# Designing a minibinder for a NucS domain protein

The target is a bacterial endonuclease NucS C-terminal domain-containing protein.

Target sequence: MSSNFRLYQKGVDPVPIYKDSNENSENDSESPEIDFNEENNQEFAYEKDLQNFLSKNLELIEPGLSLFVDGDINGIEYPVGGRYIDLLALDKNGNYVVIELKVSKGYDRVIGQLLRYMAWIEQNQAEKDQIVRGMIICKKVSGDLKLACSKIQDVSLFEYELSISLRPIQ

Starting binder: SNVRRYRLEINFRLRDDDGRTVARLEVTGVLEVPADLDEEEEEEELLRQASEIVRYVLRTGGRVKVQ

A model of the two together, with the target as the first chain:
Amino acid sequence: MSSNFRLYQKGVDPVPIYKDSNENSENDSESPEIDFNEENNQEFAYEKDLQNFLSKNLELIEPGLSLFVDGDINGIEYPVGGRYIDLLALDKNGNYVVIELKVSKGYDRVIGQLLRYMAWIEQNQAEKDQIVRGMIICKKVSGDLKLACSKIQDVSLFEYELSISLRPIQ
Amino acid sequence: SNVRRYRLEINFRLRDDDGRTVARLEVTGVLEVPADLDEEEEEEELLRQASEIVRYVLRTGGRVKVQ
Repeated sequence: MSSNFRLYQKGVDPVPIYKDSNENSENDSESPEIDFNEENNQEFAYEKDLQNFLSKNLELIEPGLSLFVDGDINGIEYPVGGRYIDLLALDKNGNYVVIELKVSKGYDRVIGQLLRYMAWIEQNQAEKDQIVRGMIICKKVSGDLKLACSKIQDVSLFEYELSISLRPIQ
Repeated sequence: SNVRRYRLEINFRLRDDDGRTVARLEVTGVLEVPADLDEEEEEEELLRQASEIVRYVLRTGGRVKVQ
């Protein structure tokens, strides 16, 4: 097996040759609702890749963060009262972190979902000495989402760029 | 040949709400997998190998110079 890995340094390293940079895809997705058709199929696969990638690399987000595991059940699409958390994690202190992922522009309605999930974990699963906090990770943060999150202490907001490419070599 | 070869390119960046980069990773390389795997097995194995590389970078303190 041969592999190269490193942290990219802008201005020092050459620009990678790939076509999946999405920094300009947000100009057409400013609607409050995520509207998909053929693009839904692509974003679903990309969201699946993002979810899978992050579930195995949670320490990229925060040192000591790990996927919740209880026997055969893990924190991926974790069930909470008929709904599902994208990723449920534990931090280095054993506190719960509820993580919501959006492969597109994130709007403030996701906060209501996150808070419901956090409350469910707090009321049904967390021990007395465990804290429950939340994270929203989306491809693009809307102004409304940023504004709403500024009023919430136990929720962190992140914007991501992710490209994973595997190309056959003849 | 007993293996299939793939060029791996991973680019990841995470920014906080102040716009500050809190995590960045870029990996390029070649992965090899057994040629007799089906599509699902192959995809899982490739993602497993890629994830191990990311984990290795995190455990070694981050920056790795790639030439």

Every structure and binding effect described here is a computed prediction, not a measurement.

## Trial 1: isoleucine 10 to phenylalanine, phenylalanine 12 to tyrosine, arginine 15 to valine, valine 27 to alanine

Q: On the binder's first strand, Ile10 grazes target Phe53, Phe12 packs against target Phe53, Leu54, Leu60 and Leu162, and Arg15 forms a salt bridge with target Glu161. Second-strand Val27 makes little contact. How do these replacements compare with the start, our first reference?

A: Predicted affinity holds steady, so the reference stays. Phe10 packs against target Phe53, Leu162 and Ile164, and Tyr12 hydrogen-bonds to the backbone of target Leu60. Val15 cannot form the salt bridge, but the binder's Arg13 takes it up, perhaps compensating.

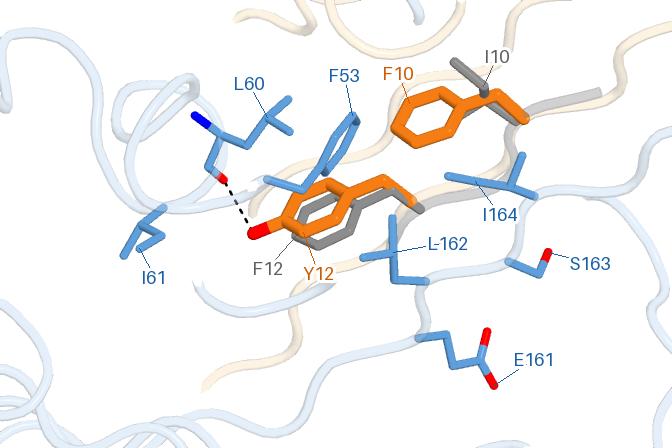
Phenylalanine 12 to tyrosine and isoleucine 10 to phenylalanine near target Phe53, Leu60 and Leu162, with old side chains gray, new ones orange and target residues blue. Here and below, any dashes link polar atoms that lie close in one sampled model; the text goes by what most predictions agree on, which may be fewer bonds.

## Trial 2: glutamate 9 to leucine, arginine 13 to tryptophan, glycine 29 to serine, arginine 63 to lysine

Q: First-strand Glu9 and Arg13 make backbone hydrogen bonds with target Ser165 and Glu161. Second-strand Gly29 and loop residue Arg63 have no steady partner. What happens?

A: Computed binding is about the same, and nothing is kept. Both hydrogen bonds survive, probably because pairing between strands relies on backbone atoms.

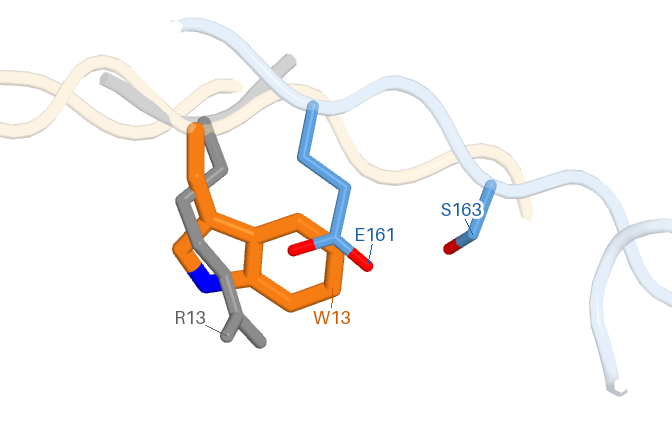
Arginine 13 to tryptophan beside target Glu161 and Ser163.

## Trial 3: arginine 24 to histidine, valine 27 to threonine, leucine 46 to methionine, arginine 63 to glutamate

Q: Second-strand Arg24 and Val27 only brush the target, and Arg63 stays clear. Leu46, in the binder's helix, rests on target Leu166. Does this set matter?

A: Predicted binding hardly moves, and the reference stands. Met46, also hydrophobic, keeps the Leu166 contact. The other new residues make no steady contact, which may explain the tolerance.

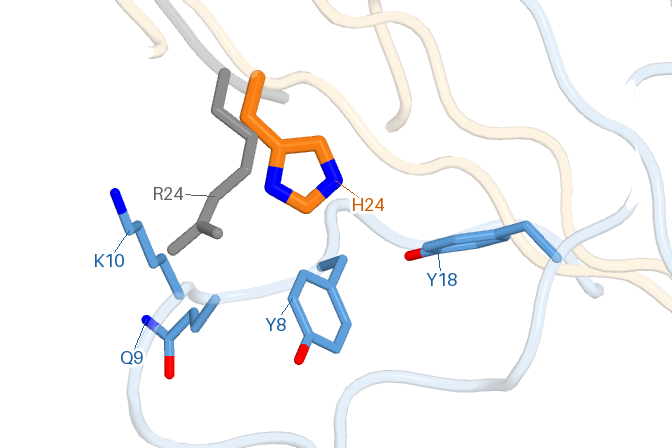
Arginine 24 to histidine near target Tyr8 and Tyr18.

## Trial 4: glutamate 9 to arginine, asparagine 11 to valine, leucine 14 to isoleucine, threonine 28 to asparagine

Q: Along the first strand, Glu9 and Asn11 pair with the backbone of target Ser165 and Ser163, while Leu14 packs against target Ile61, Phe158 and Tyr160. Second-strand Thr28 grazes target Phe5. What is the effect?

A: The set is predicted to stabilize the complex and becomes the reference. The pose shifts, the pairing persists, and the binder's Arg13 gains a salt bridge to target Glu161. Ile14 packs only on Phe158, and Asn28 has no steady partner. Valine and isoleucine suit strands, which may help, but no single replacement can be credited.

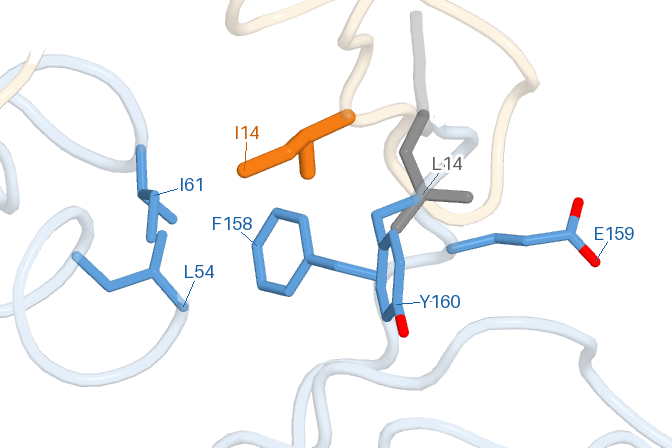
Leucine 14 to isoleucine near target Ile61, Phe158 and Tyr160, with the old binder laid onto the new pose.

## Trial 5: arginine 55 to histidine

Q: From the helix, Arg55 forms a salt bridge with target Asp49, hydrogen-bonds to the backbone of target Ala45 and leans on target Tyr46. How does histidine compare?

A: Predicted affinity is level, so arginine stays. His55 packs against Ala45 and Tyr46 and hydrogen-bonds to Asp49, apparently an adequate substitute.

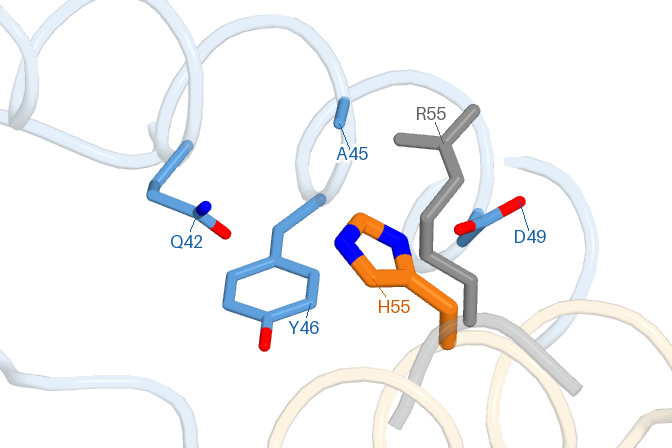
Arginine 55 to histidine beside target Ala45, Tyr46 and Asp49.

## Trial 6: valine 11 to threonine, phenylalanine 12 to leucine, valine 22 to isoleucine, glycine 61 to alanine

Q: Val11 pairs with target Ser163, and Phe12 sits among target Leu50, Phe53, Tyr160 and Leu162. Second-strand Val22 touches target Phe158, and loop residue Gly61 bonds through its backbone to target Asn57. What follows?

A: The model finds binding about equally likely, and the reference remains. Leu12 retains most of the packing, Ile22 also reaches target Ile61, and the binder's Val64 takes over the Asn57 bond. These exchanges may even out.

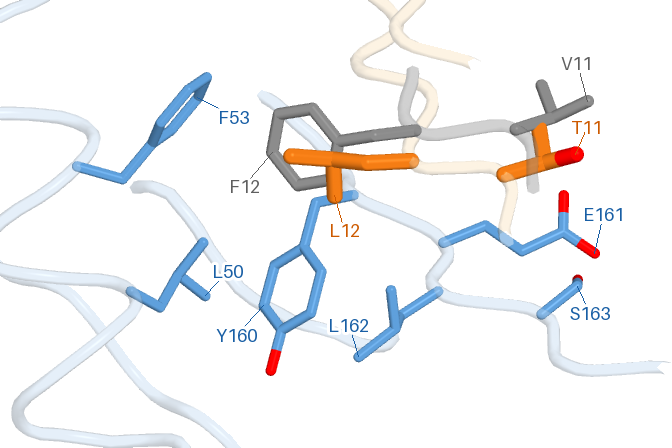
Phenylalanine 12 to leucine and valine 11 to threonine near target Phe53, Tyr160 and Ser163.

## Trial 7: aspartate 17 to glycine

Q: In the loop after the first strand, Asp17 pairs with the backbone of target Leu157. What does removing its side chain do?

A: Computed binding is essentially unchanged, and Asp17 stays. Glycine makes the same backbone bond, suggesting that the side chain adds little.

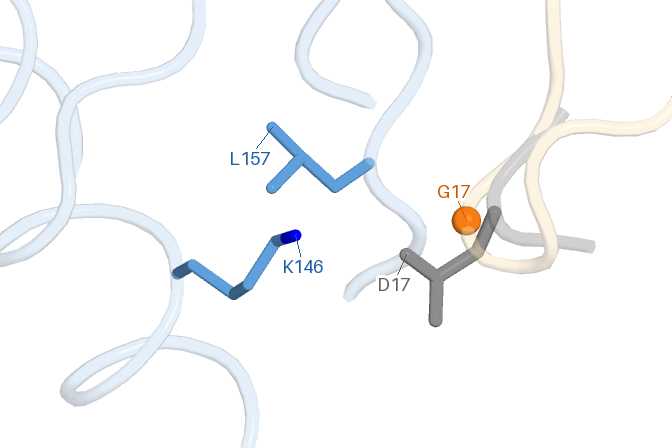
Aspartate 17 to glycine near target Lys146 and Leu157.

## Trial 8: tyrosine 6 to tryptophan

Q: Early in the first strand, Tyr6 lies against target Leu166, Arg167 and Pro168. How does a larger ring fare?

A: Predicted affinity rises, and this design becomes the reference. Trp6 touches the same residues, and its broader face plausibly covers them better. The pose also shifts, moving the binder's Arg7 from target Ile169 onto target Tyr8 and Pro16, so part of the gain may be indirect.

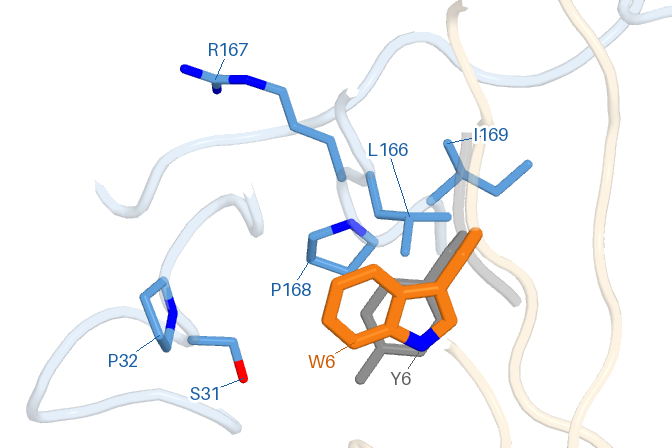
Tyrosine 6 to tryptophan beside target Leu166, Arg167 and Pro168, with the old binder laid onto the new pose.

## Trial 9: arginine 7 to asparagine, leucine 25 to valine, valine 27 to phenylalanine, asparagine 28 to aspartate

Q: First-strand Arg7 packs on target Tyr8 and Pro16. On the second strand, Leu25 touches target Phe53 and Leu60, Val27 grazes target Leu7, and Asn28 now pairs with the backbone of Tyr8. What is the result?

A: These replacements are predicted to weaken binding and are dropped. Phe27 gains packing on target Phe5 and Leu7, but Val25 loses Leu60, and Asn7 and Asp28 both leave Tyr8. The binder's Val30 also unpairs from target Arg6. A looser hold on the target's N-terminal segment is a likely cause.

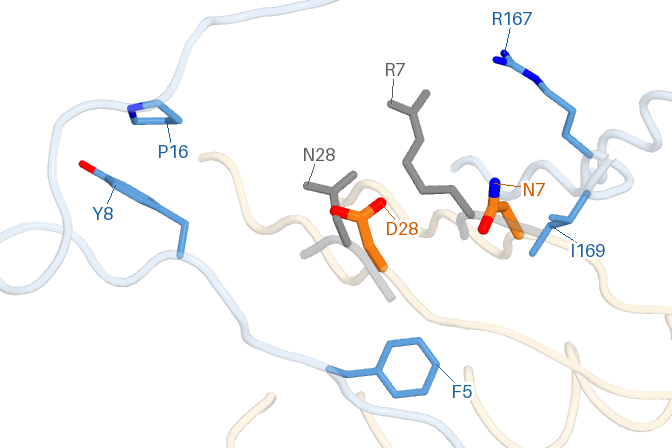
Arginine 7 to asparagine and asparagine 28 to aspartate near target Tyr8, Pro16 and Arg167.

## Trial 10: tryptophan 6 to leucine, leucine 8 to glutamine, alanine 50 to valine, valine 64 to leucine

Q: Trp6 and its strand neighbor Leu8 both pack on target Leu166, which helix residue Ala50 grazes. Loop residue Val64 touches target Leu7. How does the complex respond?

A: Computed binding goes down sharply, so the reference stays. Leu6 keeps tryptophan's partners and Val50 reaches target Ile164, but polar Gln8 scarcely meets Leu166, and Leu64 loses contact. Thinner hydrophobic cover around Leu166 may be responsible, though these replacements cannot be separated.

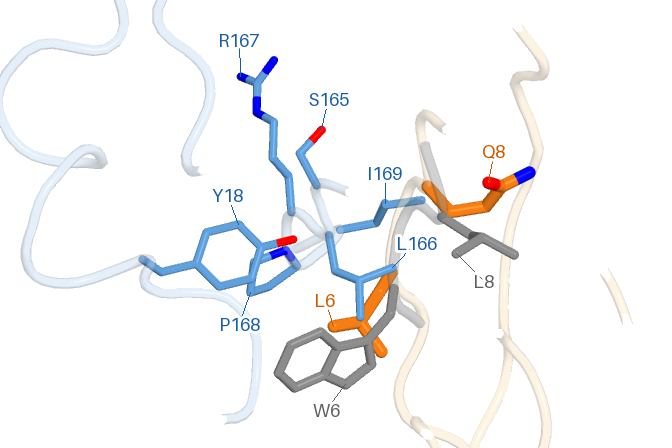
Tryptophan 6 to leucine and leucine 8 to glutamine near target Leu166 and Pro168, with the old binder laid onto the new pose.

## Trial 11: aspartate 17 to glutamate

Q: Asp17 now rests on target Lys146 while pairing with target Leu157. Does a longer acid change anything?

A: The model sees no real change in binding, and aspartate stays. Glu17 packs on Leu157 without the backbone bond or the Lys146 contact, so this loop position seems forgiving.

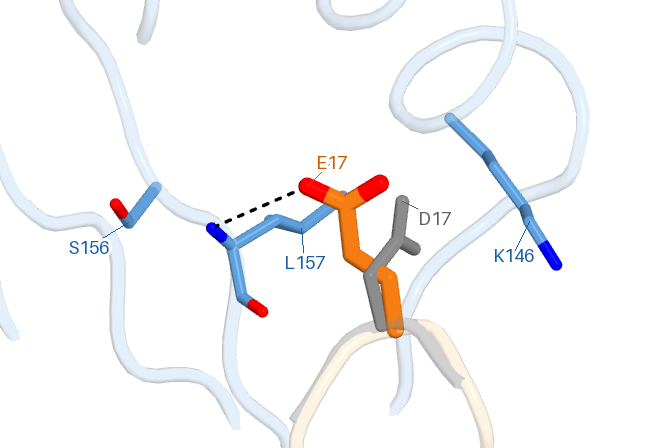
Aspartate 17 to glutamate near target Lys146 and Leu157.

## Trial 12: isoleucine 14 to leucine, valine 22 to alanine, leucine 46 to methionine, glycine 61 to valine

Q: Ile14 now packs against target Ile61, Phe158 and Tyr160, with Val22 also on Phe158. Leu46 brushes target Ile34 and Leu166, and Gly61 bonds to target Asn57. What do these replacements do?

A: They are predicted to destabilize the complex greatly and are discarded. Leu14 and Ala22 keep the same partners and Met46 packs more closely, but Val61 loses the Asn57 bond. Branched valine may strain a loop that accepts glycine or alanine, although the contacts do not explain so large a drop.

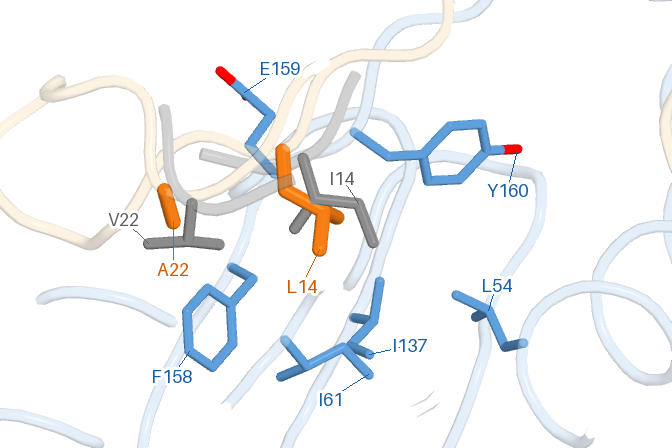
Isoleucine 14 to leucine and valine 22 to alanine near target Ile61, Phe158 and Tyr160.

## Trial 13: valine 66 to proline

Q: Near the binder's C-terminus, Val66 packs on target Leu7. How does proline do?

A: Predicted affinity stays put, as does the reference. Pro66 also packs on Leu7, so either small nonpolar residue appears to serve.

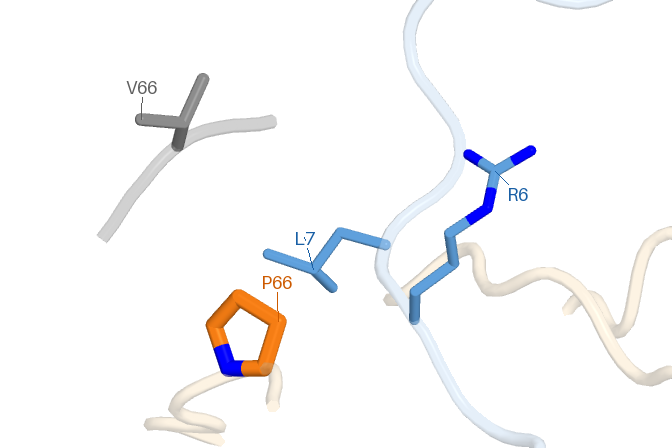
Valine 66 to proline beside target Arg6 and Leu7, with the old binder laid onto the new pose.

## Trial 14: arginine 15 to tryptophan

Q: Arg15 pairs with the backbone of target Glu159 and forms a salt bridge with target Glu161. What does an aromatic ring do here?

A: The design is less likely to bind, by the model, and Arg15 stays. Trp15 keeps the pairing and lies across target Glu159, Tyr160 and Glu161, but cannot complement their negative charge. Valine may have been tolerated in trial 1 because Arg13 gained a bridge in exchange, whereas here Arg13 already has it.

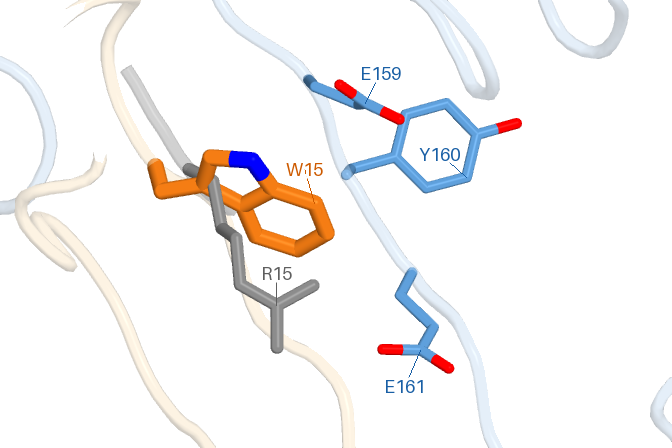
Arginine 15 to tryptophan beside target Glu159, Tyr160 and Glu161.

## Trial 15: leucine 58 to aspartate

Q: In the helix, Leu58 nestles against target Ala45, Asp49, Leu50 and Phe53. What happens with an acid?

A: Predicted affinity falls, and leucine is retained. Asp58 makes no steady contact, probably because a short, negative side chain suits neither the hydrophobic patch nor nearby Asp49.

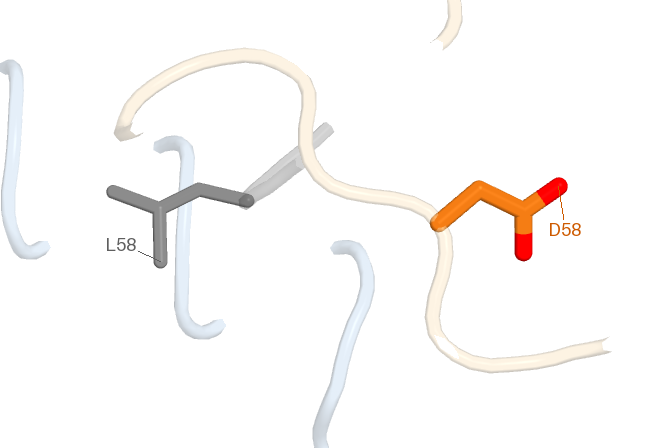
Leucine 58 to aspartate, with the old binder laid onto the new pose.

## Trial 16: tryptophan 6 to arginine, phenylalanine 12 to alanine, arginine 13 to leucine, arginine 55 to lysine

Q: Trp6 covers target Leu166 through Pro168, and Phe12 packs on target Phe53, Leu54 and Tyr160. Arg13 bridges to target Glu161, and Arg55 hydrogen-bonds to target Tyr46. How does this combination fare?

A: Predicted binding weakens greatly, and the set is dropped. Arg6 gains a salt bridge to target Glu33, but Ala12 hardly touches anything, Leu13 gives up its bridge and Lys55 loses the hydrogen bond. Since tyrosine and leucine were tolerated at position 12, lost bulk there is a plausible but unproven cause.

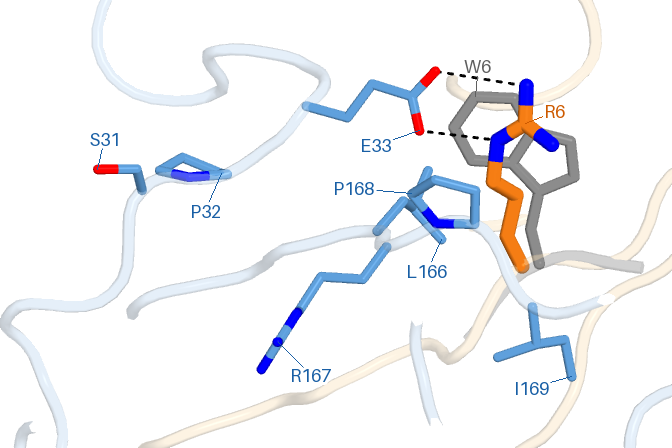
Tryptophan 6 to arginine near target Glu33, Leu166 and Pro168.

## Trial 17: glutamate 43 to lysine

Q: Helix residue Glu43 just grazes target Ile34. Does reversing its charge matter?

A: Computed binding is much the same, and Glu43 stays. Lys43 grazes Ile34 too, probably too peripheral for its charge to count.

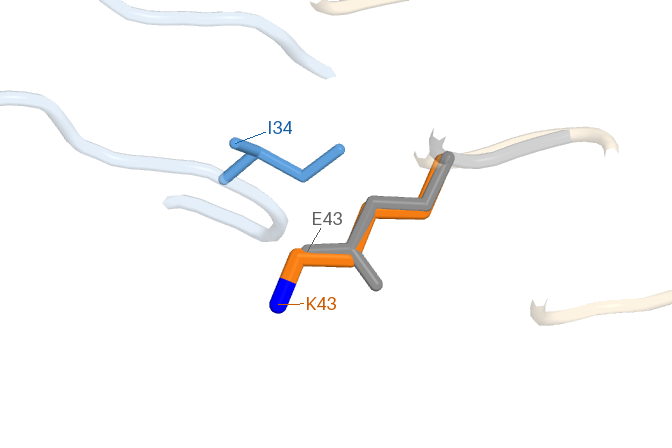
Glutamate 43 to lysine near target Ile34.

## Trial 18: arginine 5 to glutamine

Q: First-strand Arg5 pairs with and packs on target Ile169, hydrogen-bonds to target Gln170 and sits near the like charge of target Arg6. What does a neutral side chain do?

A: Predicted affinity is about even, so the reference holds. Gln5 keeps the Ile169 contacts, and relief from repulsion may offset the lost Gln170 bond.

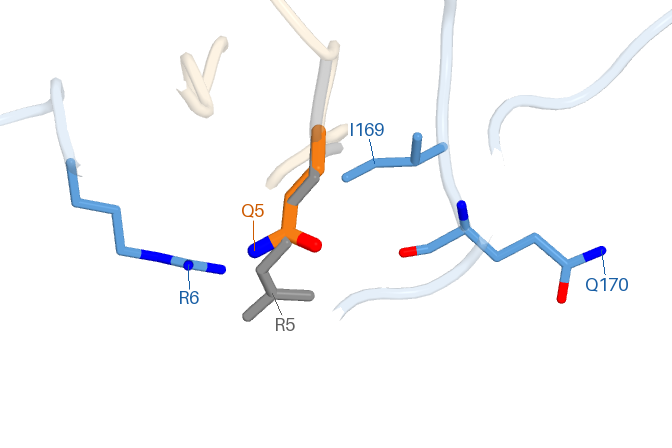
Arginine 5 to glutamine near target Arg6, Ile169 and Gln170.

## The final design

The best design comes from trial 8 and carries glutamate 9 to arginine, asparagine 11 to valine, leucine 14 to isoleucine, threonine 28 to asparagine and tyrosine 6 to tryptophan. It is predicted to bind far better than the start, with a confidently modelled interface.

Final binder: SNVRRWRLRIVFRIRDDDGRTVARLEVNGVLEVPADLDEEEEEEELLRQASEIVRYVLRTGGRVKVQ

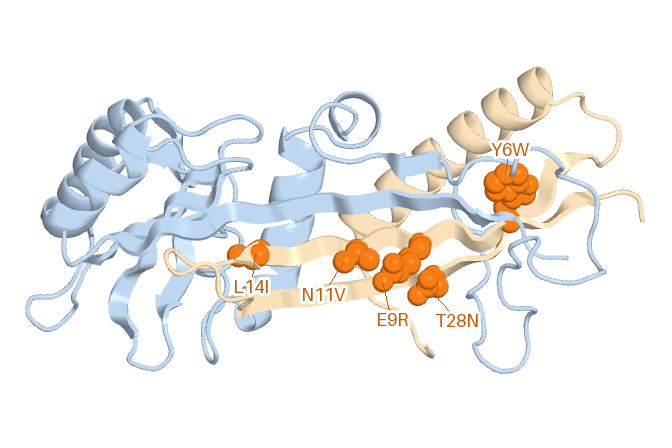
The whole final complex, with the target pale blue, the binder pale orange and side chains that differ from the start as orange spheres.

## What this target wants

The predictions favor a binder whose residues 5 to 17 pair with the target's backbone from Ile169 back to Leu157, while positions 28 and 30 hold target Tyr8 and Arg6.

Single replacements give the clearest guidance: tryptophan at binder position 6 against target Leu166 through Pro168, arginine at 15 facing target Glu161, and hydrophobic leucine at 58 against target Leu50 and Phe53. Grouped replacements suggest, less firmly, keeping hydrophobic side chains at 8 and 14, a large one at 12, arginine at 13 and a small residue at 61. Positions 5, 17, 43, 55 and 66 accept the substitutes tried alone.

The predictions argue against an acid at 58 or tryptophan at 15 and, more tentatively, against shrinking position 12, making position 8 polar or loosening the hold on target Tyr8.